Engineer: A tryptophan on a strand of our target, an archaeal flavoprotein, lies against the second helix of a 65-residue minibinder, whose third helix covers neighboring strands and a helix.

The target sequence is: MTRKSTPHVVALCGSLRDESRTNVALESLLATARETGATTELVDLRSYELPSLHAVESEPPDADRLRATIADADSVALGTPNYHGSYAGSLKNALDYCRREEFAGTTVGLLEVAGGEFPGSAIDHLRTVSRTLHAWPLPTDLPSRTPTRRLPTRESPTKRSLNGFASSAATSSRTPAWRPIPRRSLEADD

The starting binder is: MTAEEIIEILRRVARYLPEMRETLEEMVAEYKDDPDFDRYVRAFYVLFMALAQALKEFYEEDVDQ

Analyst: All structures and binding changes here are computed predictions, not laboratory measurements. Each candidate carries mutations in the binder and is compared with its parent, the best design so far.

Engineer: Binder Ala43 rests on target Asp74, Lys56 grazes target Ser144, and Glu61 has no steady partner. If we change alanine 43 to tyrosine, lysine 56 to leucine and glutamate 61 to valine, do we lose affinity?

Analyst: Yes, predicted affinity falls sharply. No reliable binding pose emerges, so there are no contacts to interpret. Tyrosine may be too large for position 43, but that mutation isn't isolated.

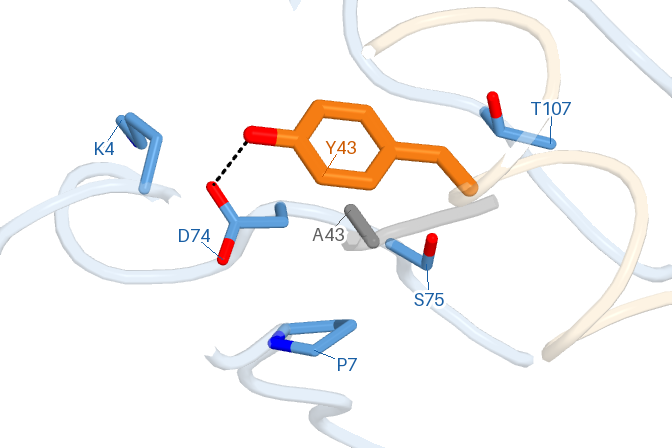
Alanine 43 to tyrosine near target Asp74 and Ser75, with the old side chain gray, the new one orange and target residues blue. Each close-up shows one of several predicted models, with close polar atoms joined by dashes; the discussion ignores those that don't recur across predictions.

Engineer: Binder Ala50 sits against Leu29, Thr32 and Ala33 on the target helix, while Glu60 is free in a loop. Would alanine 50 to glycine with glutamate 60 to glycine be a gain or a loss?

Analyst: A predicted gain, and this becomes the parent. Gly50 only brushes the helix, and the binder shifts, adding contacts from Leu47 to target Ala77 and from Arg39 to target Thr6 and Pro7. Losing the methyl may let the helices settle together, though either mutation could contribute.

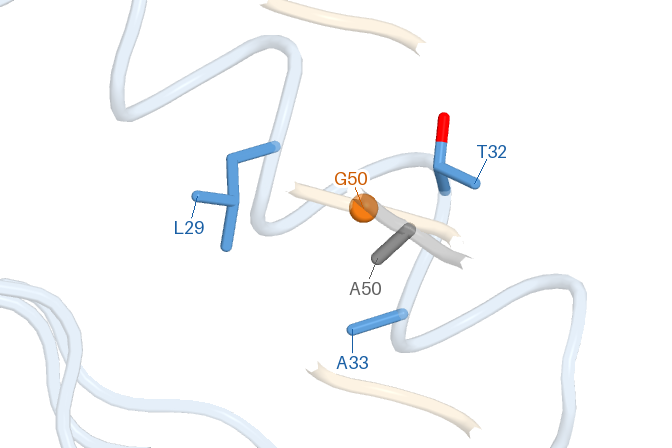
Alanine 50 to glycine beside target Leu29, Thr32 and Ala33.

Engineer: What's the verdict on glutamate 26 to lysine and alanine 43 to asparagine? The old residues touch target Trp136 and Asp74, respectively.

Analyst: Unfavorable: weaker predicted binding. Both contacts survive, as does the backbone hydrogen bond from position 43 to target Ser75, but binder Arg39 leaves target Ser5, Thr6 and Pro7. Extra bulk at 43 may nudge the helix away.

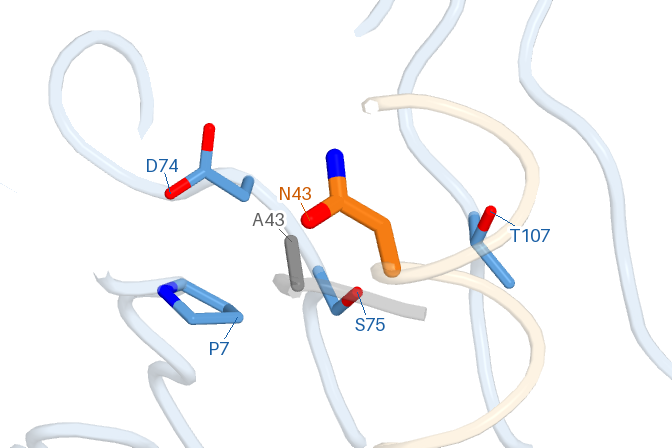
Alanine 43 to asparagine near target Asp74 and Ser75.

Engineer: Binder Arg42 leans on target Pro7, and Tyr59 hydrogen-bonds to the backbone of target Glu112. Could arginine 42 to lysine and tyrosine 59 to phenylalanine cost some grip?

Analyst: Yes, the modelled grip loosens. Lys42 keeps its contact, while Phe59, lacking the hydroxyl, trades the bond for contact with target Arg145. Binder Arg39 again slips off the target's N-terminal loop. The cost could arise at either end of the helix.

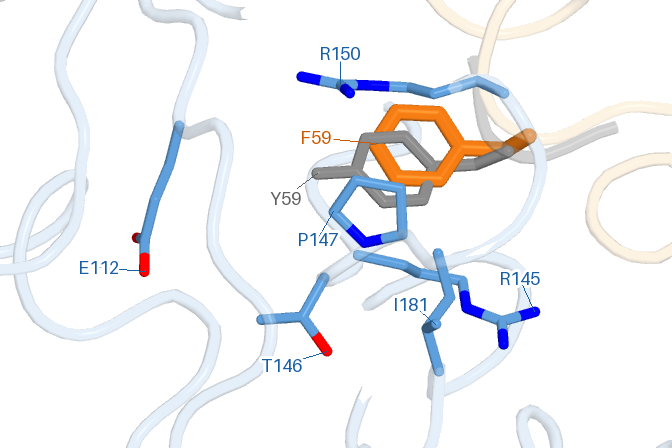
Tyrosine 59 to phenylalanine near target Glu112 and Arg145, with the old binder laid onto the new pose.

Engineer: Binder Glu26 touches target Trp136, Arg39 forms a salt bridge with target Asp74, and Glu57 hydrogen-bonds to target Ser28. How does a candidate with glutamate 26 to valine, arginine 39 to serine and glutamate 57 to asparagine fare?

Analyst: It is predicted to fare worse. Asn57 keeps the hydrogen bond, but Val26 leaves the tryptophan and Ser39 merely skims target Lys4. Those shorter side chains probably cannot reach their former partners.

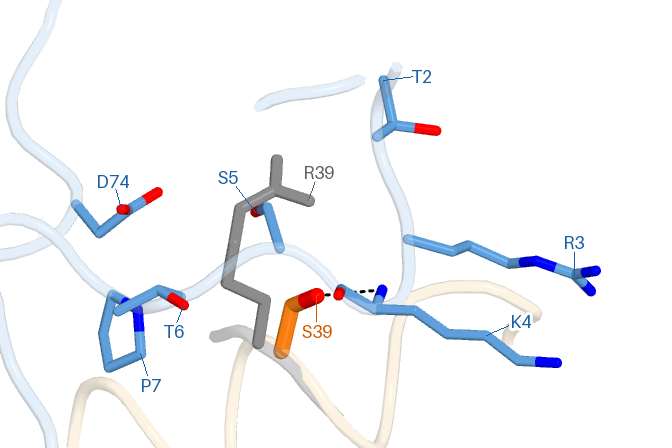
Arginine 39 to serine near target Lys4, Pro7 and Asp74.

Engineer: Binder Glu19 touches target Pro139 near the like-charged Asp141, and Phe44 covers target Thr107 and Leu138. If we change glutamate 19 to arginine and phenylalanine 44 to tyrosine, do we lose affinity?

Analyst: Yes, computed affinity falls steeply. Arg19 meets target Asp141 and Thr171, but Tyr44 loses target Thr107, and binder Glu26 comes off Trp136. A hydroxyl may suit that strand surface poorly, although the charge reversal could also be responsible.

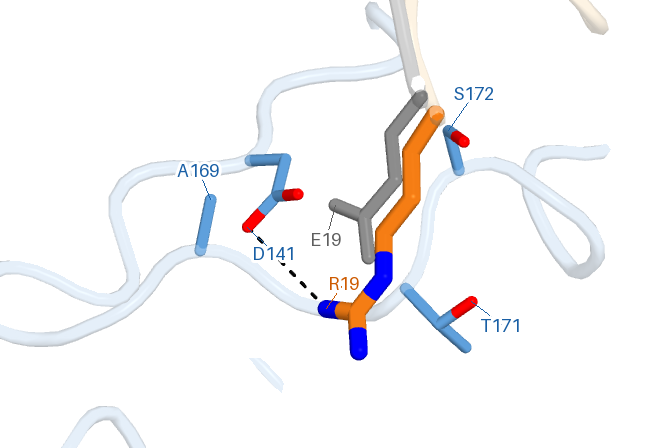
Glutamate 19 to arginine near target Asp141 and Thr171, with the old binder laid onto the new pose.

Engineer: Binder Arg39 pairs with target Asp74 but lies near target Arg3. Ala54 touches target Leu29, and Glu61 remains unengaged. Would arginine 39 to histidine, alanine 54 to valine and glutamate 61 to isoleucine be a gain or a loss?

Analyst: A predicted gain, so all three carry forward. His39 hydrogen-bonds to target Asp74, Val54 reaches target Ala25, Leu29 and Leu111, and Ile61 finds target Pro143. Binder Glu19 also gains a salt bridge to target Arg127. Less charge repulsion and fuller hydrophobic packing may both help.

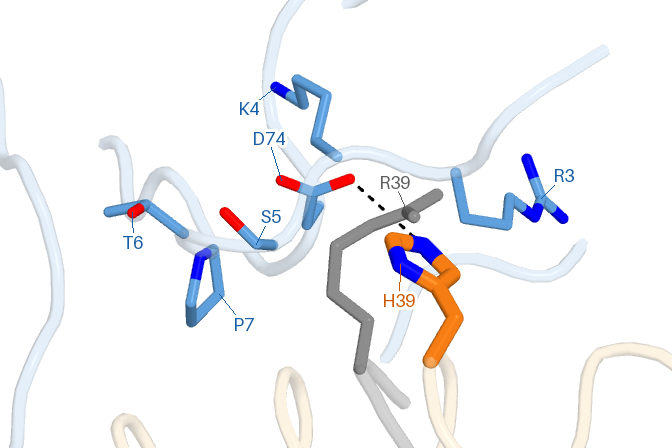
Arginine 39 to histidine near target Arg3 and Asp74.

Engineer: Binder Met20 touches target Leu138 and Thr140, Glu30 touches target Trp136, and Leu47 spreads across the target strands around Ala77 and Gly109. What's the verdict on methionine 20 to leucine, glutamate 30 to valine and leucine 47 to asparagine?

Analyst: Unfavorable: binding is expected to weaken. Leu20 moves to target Pro139, and Val30 stays on the tryptophan. Asn47 hydrogen-bonds to target Ser75 and the Val76 backbone but loses Ala77 and Gly109. Those bonds may not repay the cost of burying an amide.

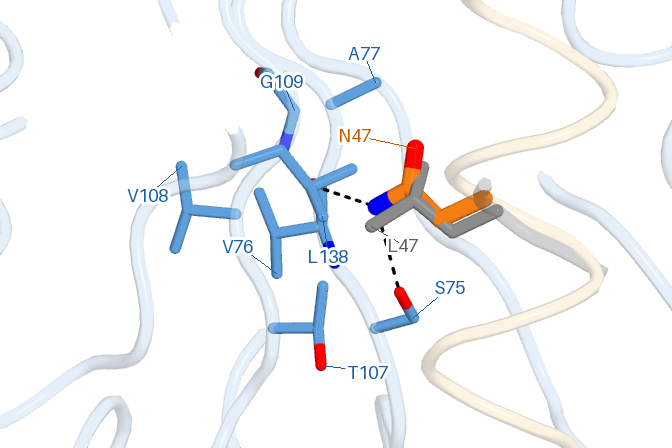
Leucine 47 to asparagine among target Ser75, Val76, Ala77 and Thr107.

Engineer: Binder Asp36 forms a salt bridge with target Arg3, and Phe58 lies on target Val24, Ala25 and Ser28. Could aspartate 36 to glutamate and phenylalanine 58 to tryptophan cost some grip?

Analyst: No, the predicted grip stays about as before, and the parent stays too. Glu36 loses the bridge, while Trp58 spans target Arg21, Ala25, Val113 and Leu151. The wider ring may offset that loss.

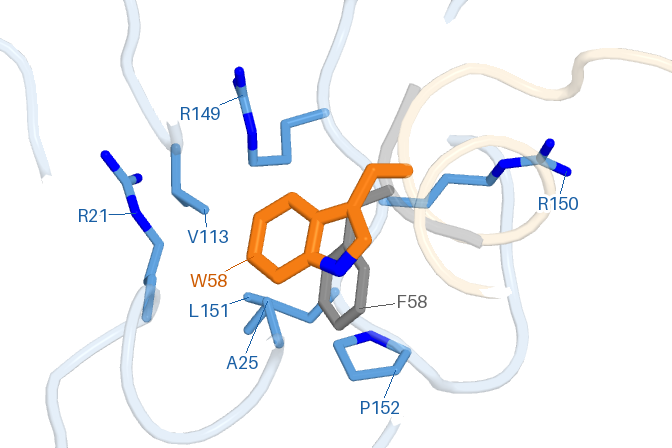
Phenylalanine 58 to tryptophan near target Arg21, Ala25, Val113 and Leu151.

Engineer: Binder Tyr45 rests on target Thr36, and Val54 nestles among target Ala25, Leu29 and Leu111. How does tyrosine 45 to asparagine with valine 54 to leucine fare against the parent?

Analyst: Far worse, by prediction. Asn45 hardly reaches Thr36, Leu54 loses Ala25, and binder Leu47 separates from target Ala77. Leucine may overfill its niche, or the missing ring at 45 may unsettle the helix.

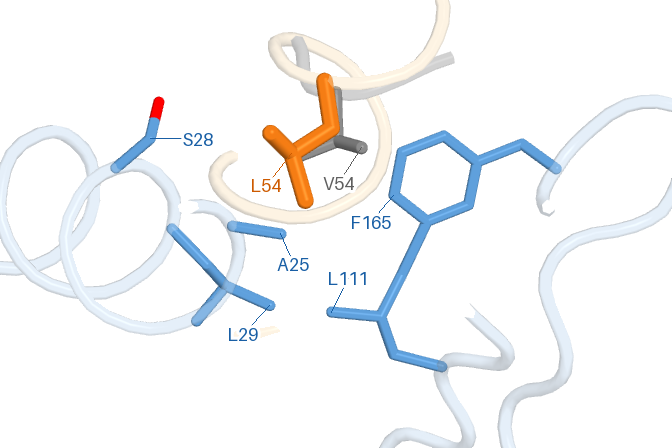
Valine 54 to leucine near target Ala25, Leu29 and Leu111, with the old binder laid onto the new pose.

Engineer: Binder Pro18 just grazes target Asp141, and Asp62 has no lasting contact. If we change proline 18 to tyrosine and aspartate 62 to glutamate, do we lose affinity?

Analyst: Yes, predicted affinity drops greatly. The binder has no dependable placement, so contacts don't explain it. Proline may help shape the start of the second helix.

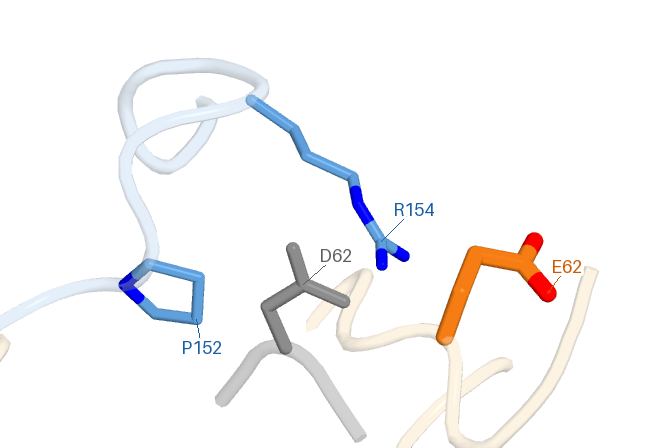
Aspartate 62 to glutamate near target Pro152 and Arg154, with the candidate laid onto the parent's pose.

Engineer: Binder Glu19 pairs with target Arg127, Ala43 sits by target Asp74 and Ser75, and Gly60 has no regular partner. Would glutamate 19 to glutamine, alanine 43 to serine and glycine 60 to tyrosine be a gain or a loss?

Analyst: Neither one in the predictions, so the parent stands. Gln19 replaces the salt bridge with a hydrogen bond, Ser43 keeps alanine's contacts, and Tyr60 meets target Arg149. Serine seems small enough to fit.

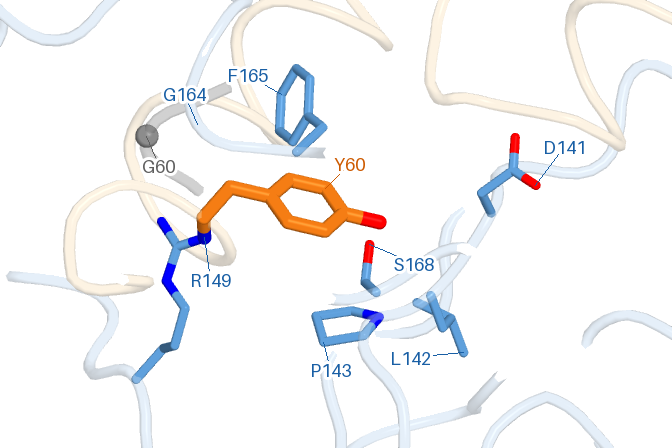
Glycine 60 to tyrosine near target Pro143 and Arg149.

Engineer: Binder Leu17, in a loop, touches target Asp141, while Tyr31 lies against target Trp136 and hydrogen-bonds to it. What's the verdict on leucine 17 to histidine and tyrosine 31 to valine?

Analyst: Favorable: stronger predicted binding, making this the parent. His17 touches target Leu142, and Val31 stays on Trp136 without the bond. In the shifted pose, binder Thr23 joins it there and Glu22 forms a salt bridge with target Arg131. Together, the mutations may seat the second helix better.

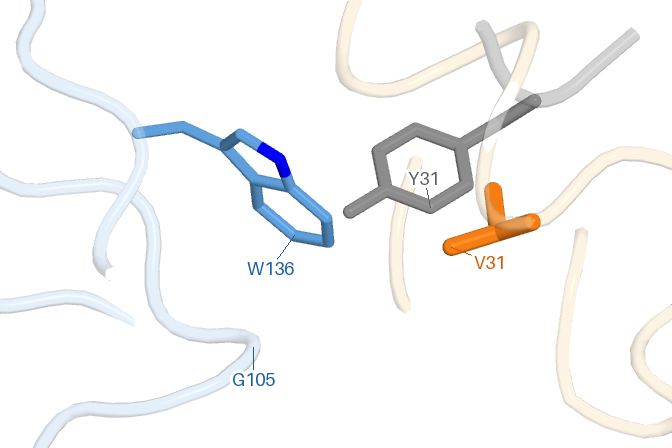
Tyrosine 31 to valine beside target Gly105 and Trp136.

Engineer: Binder Leu47 covers target Ser75 through Ala77 and Thr107 through Gly109, and Tyr59 still bonds to target Glu112. Could leucine 47 to isoleucine and tyrosine 59 to phenylalanine cost some grip?

Analyst: No, the modelled grip is about the same, and the parent is retained. Ile47 keeps most of that surface, and Phe59 settles on target Val113. A similar hydrophobic residue apparently serves at 47, and the hydroxyl at 59 looks dispensable here.

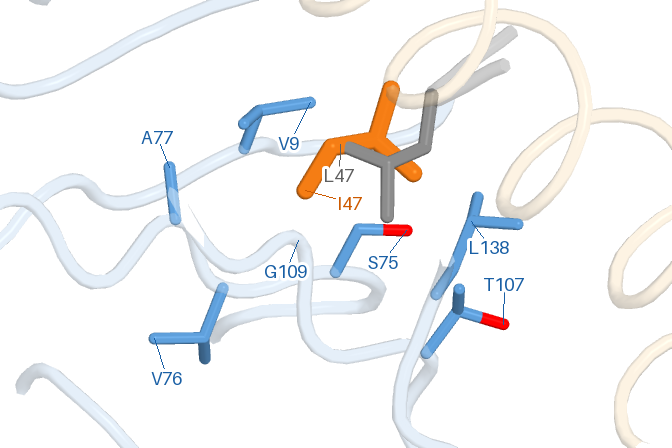
Leucine 47 to isoleucine among target Ser75, Ala77, Thr107 and Gly109.

Engineer: How does alanine 43 to methionine with phenylalanine 44 to isoleucine fare? The alanine adjoins target Asp74, and the ring covers target Thr107 and Leu138.

Analyst: It is predicted to fare much worse. Met43 keeps its contacts, but Ile44 scarcely reaches either partner, and binder Glu19 and Glu22 lose their salt bridges. Crowding at 43 and lost coverage at 44 are both plausible causes.

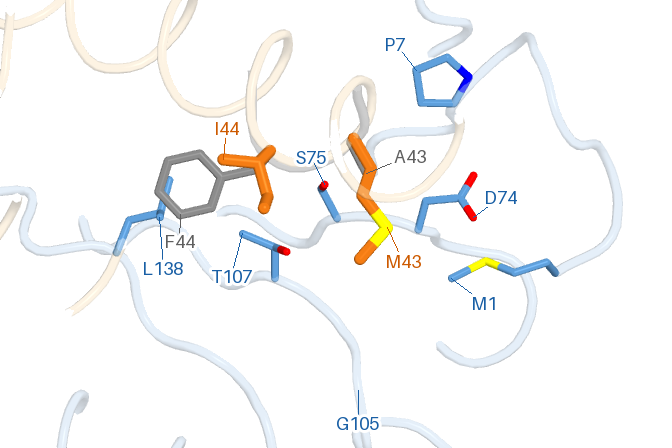
Alanine 43 to methionine and phenylalanine 44 to isoleucine near target Asp74, Thr107 and Leu138.

Engineer: Binder Glu57 hydrogen-bonds to target Ser28, and Gly60 brushes target Arg149 and Leu151. If we change glutamate 57 to histidine and glycine 60 to glutamine, do we lose affinity?

Analyst: Yes, computed affinity falls. Gln60 hydrogen-bonds to target Thr148, but His57 has no steady partner and binder Glu22 loses target Arg131. The new bond probably doesn't make up for those losses.

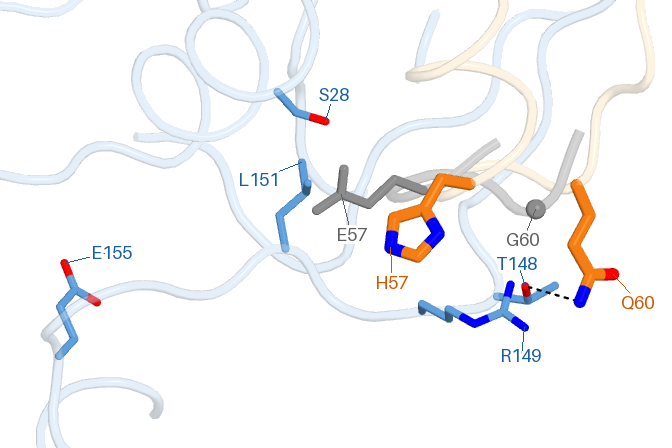
Glycine 60 to glutamine and glutamate 57 to histidine near target Thr148 and Ser28.

Engineer: Binder Gly50 skims target Leu29 and Thr32, Tyr59 bonds to target Glu112, and Gly60 grazes a target loop. Would glycine 50 to tyrosine, tyrosine 59 to leucine and glycine 60 to alanine be a gain or a loss?

Analyst: A large predicted loss. Tyr50 presses along the target helix and hydrogen-bonds to its Thr36, which binder Tyr45 and Val46 both lose. Leu59 and Ala60 make only glancing contacts. The ring may wedge the helices apart, though it isn't tested alone.

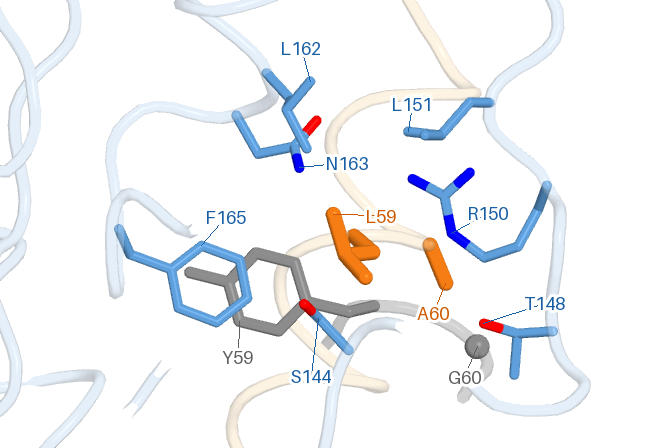
Tyrosine 59 to leucine and glycine 60 to alanine near target Ser144 and Arg150.

Engineer: Binder Glu30 hydrogen-bonds to target Trp136, and Val63 touches target Leu142. How does glutamate 30 to serine with valine 63 to tryptophan fare?

Analyst: About equally in the predictions, so neither is adopted. Ser30 touches Trp136 without the bond, while Trp63 lies on target Leu138 and Thr140 and hydrogen-bonds to Asp141. The effects may cancel, or both may be small.

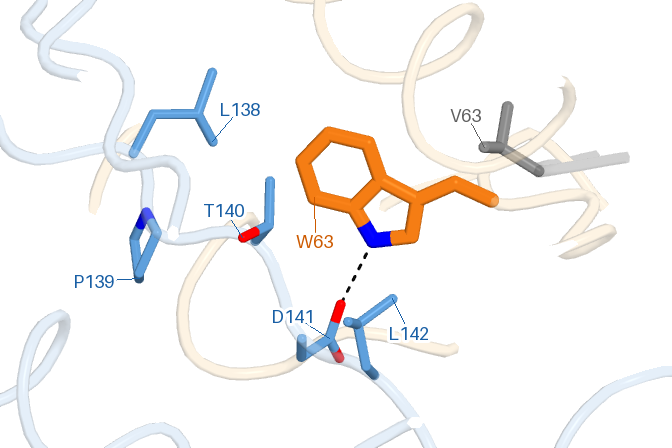
Valine 63 to tryptophan near target Leu138, Thr140 and Asp141.

Engineer: Which design is best overall?

Analyst: The one combining His17, Val31, His39, Gly50, Val54, Gly60 and Ile61. It has a confidently modelled interface and is predicted to bind far better than the start.

Its sequence is: MTAEEIIEILRRVARYHPEMRETLEEMVAEVKDDPDFDHYVRAFYVLFMGLAQVLKEFYGIDVDQ

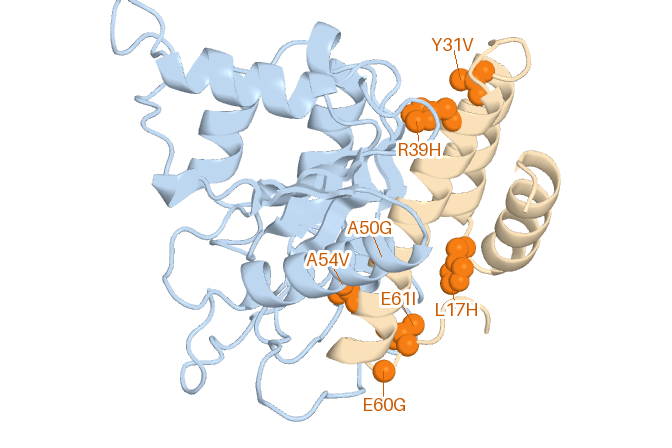
The whole final complex, with the target pale blue, the binder pale orange and side chains that differ from the start as orange spheres.

Engineer: What does this target want from a binder?

Analyst: Since the mutations come in groups, each preference is an inference. The predictions favor a closely seated, hydrophobic third helix: phenylalanine at 44 and leucine or isoleucine at 47 over the target strands, valine at 54 against target Leu29 and Leu111, and an aromatic ring at 58. Small residues appear to permit that fit, with alanine or serine at 43 and glycine at 50.

Around this core, they favor histidine at 39 by target Asp74, glutamate at 57 by target Ser28, and isoleucine at 61 on target Pro143. The second helix lies against target Trp136, with valine at 31, while glutamates at 19, 22 and 26 pair with target Arg127 or Arg131. The predictions argue against bulk at 43 or 50, a polar residue at 47, leucine at 54, and replacing binder Pro18, Phe44 or Tyr45.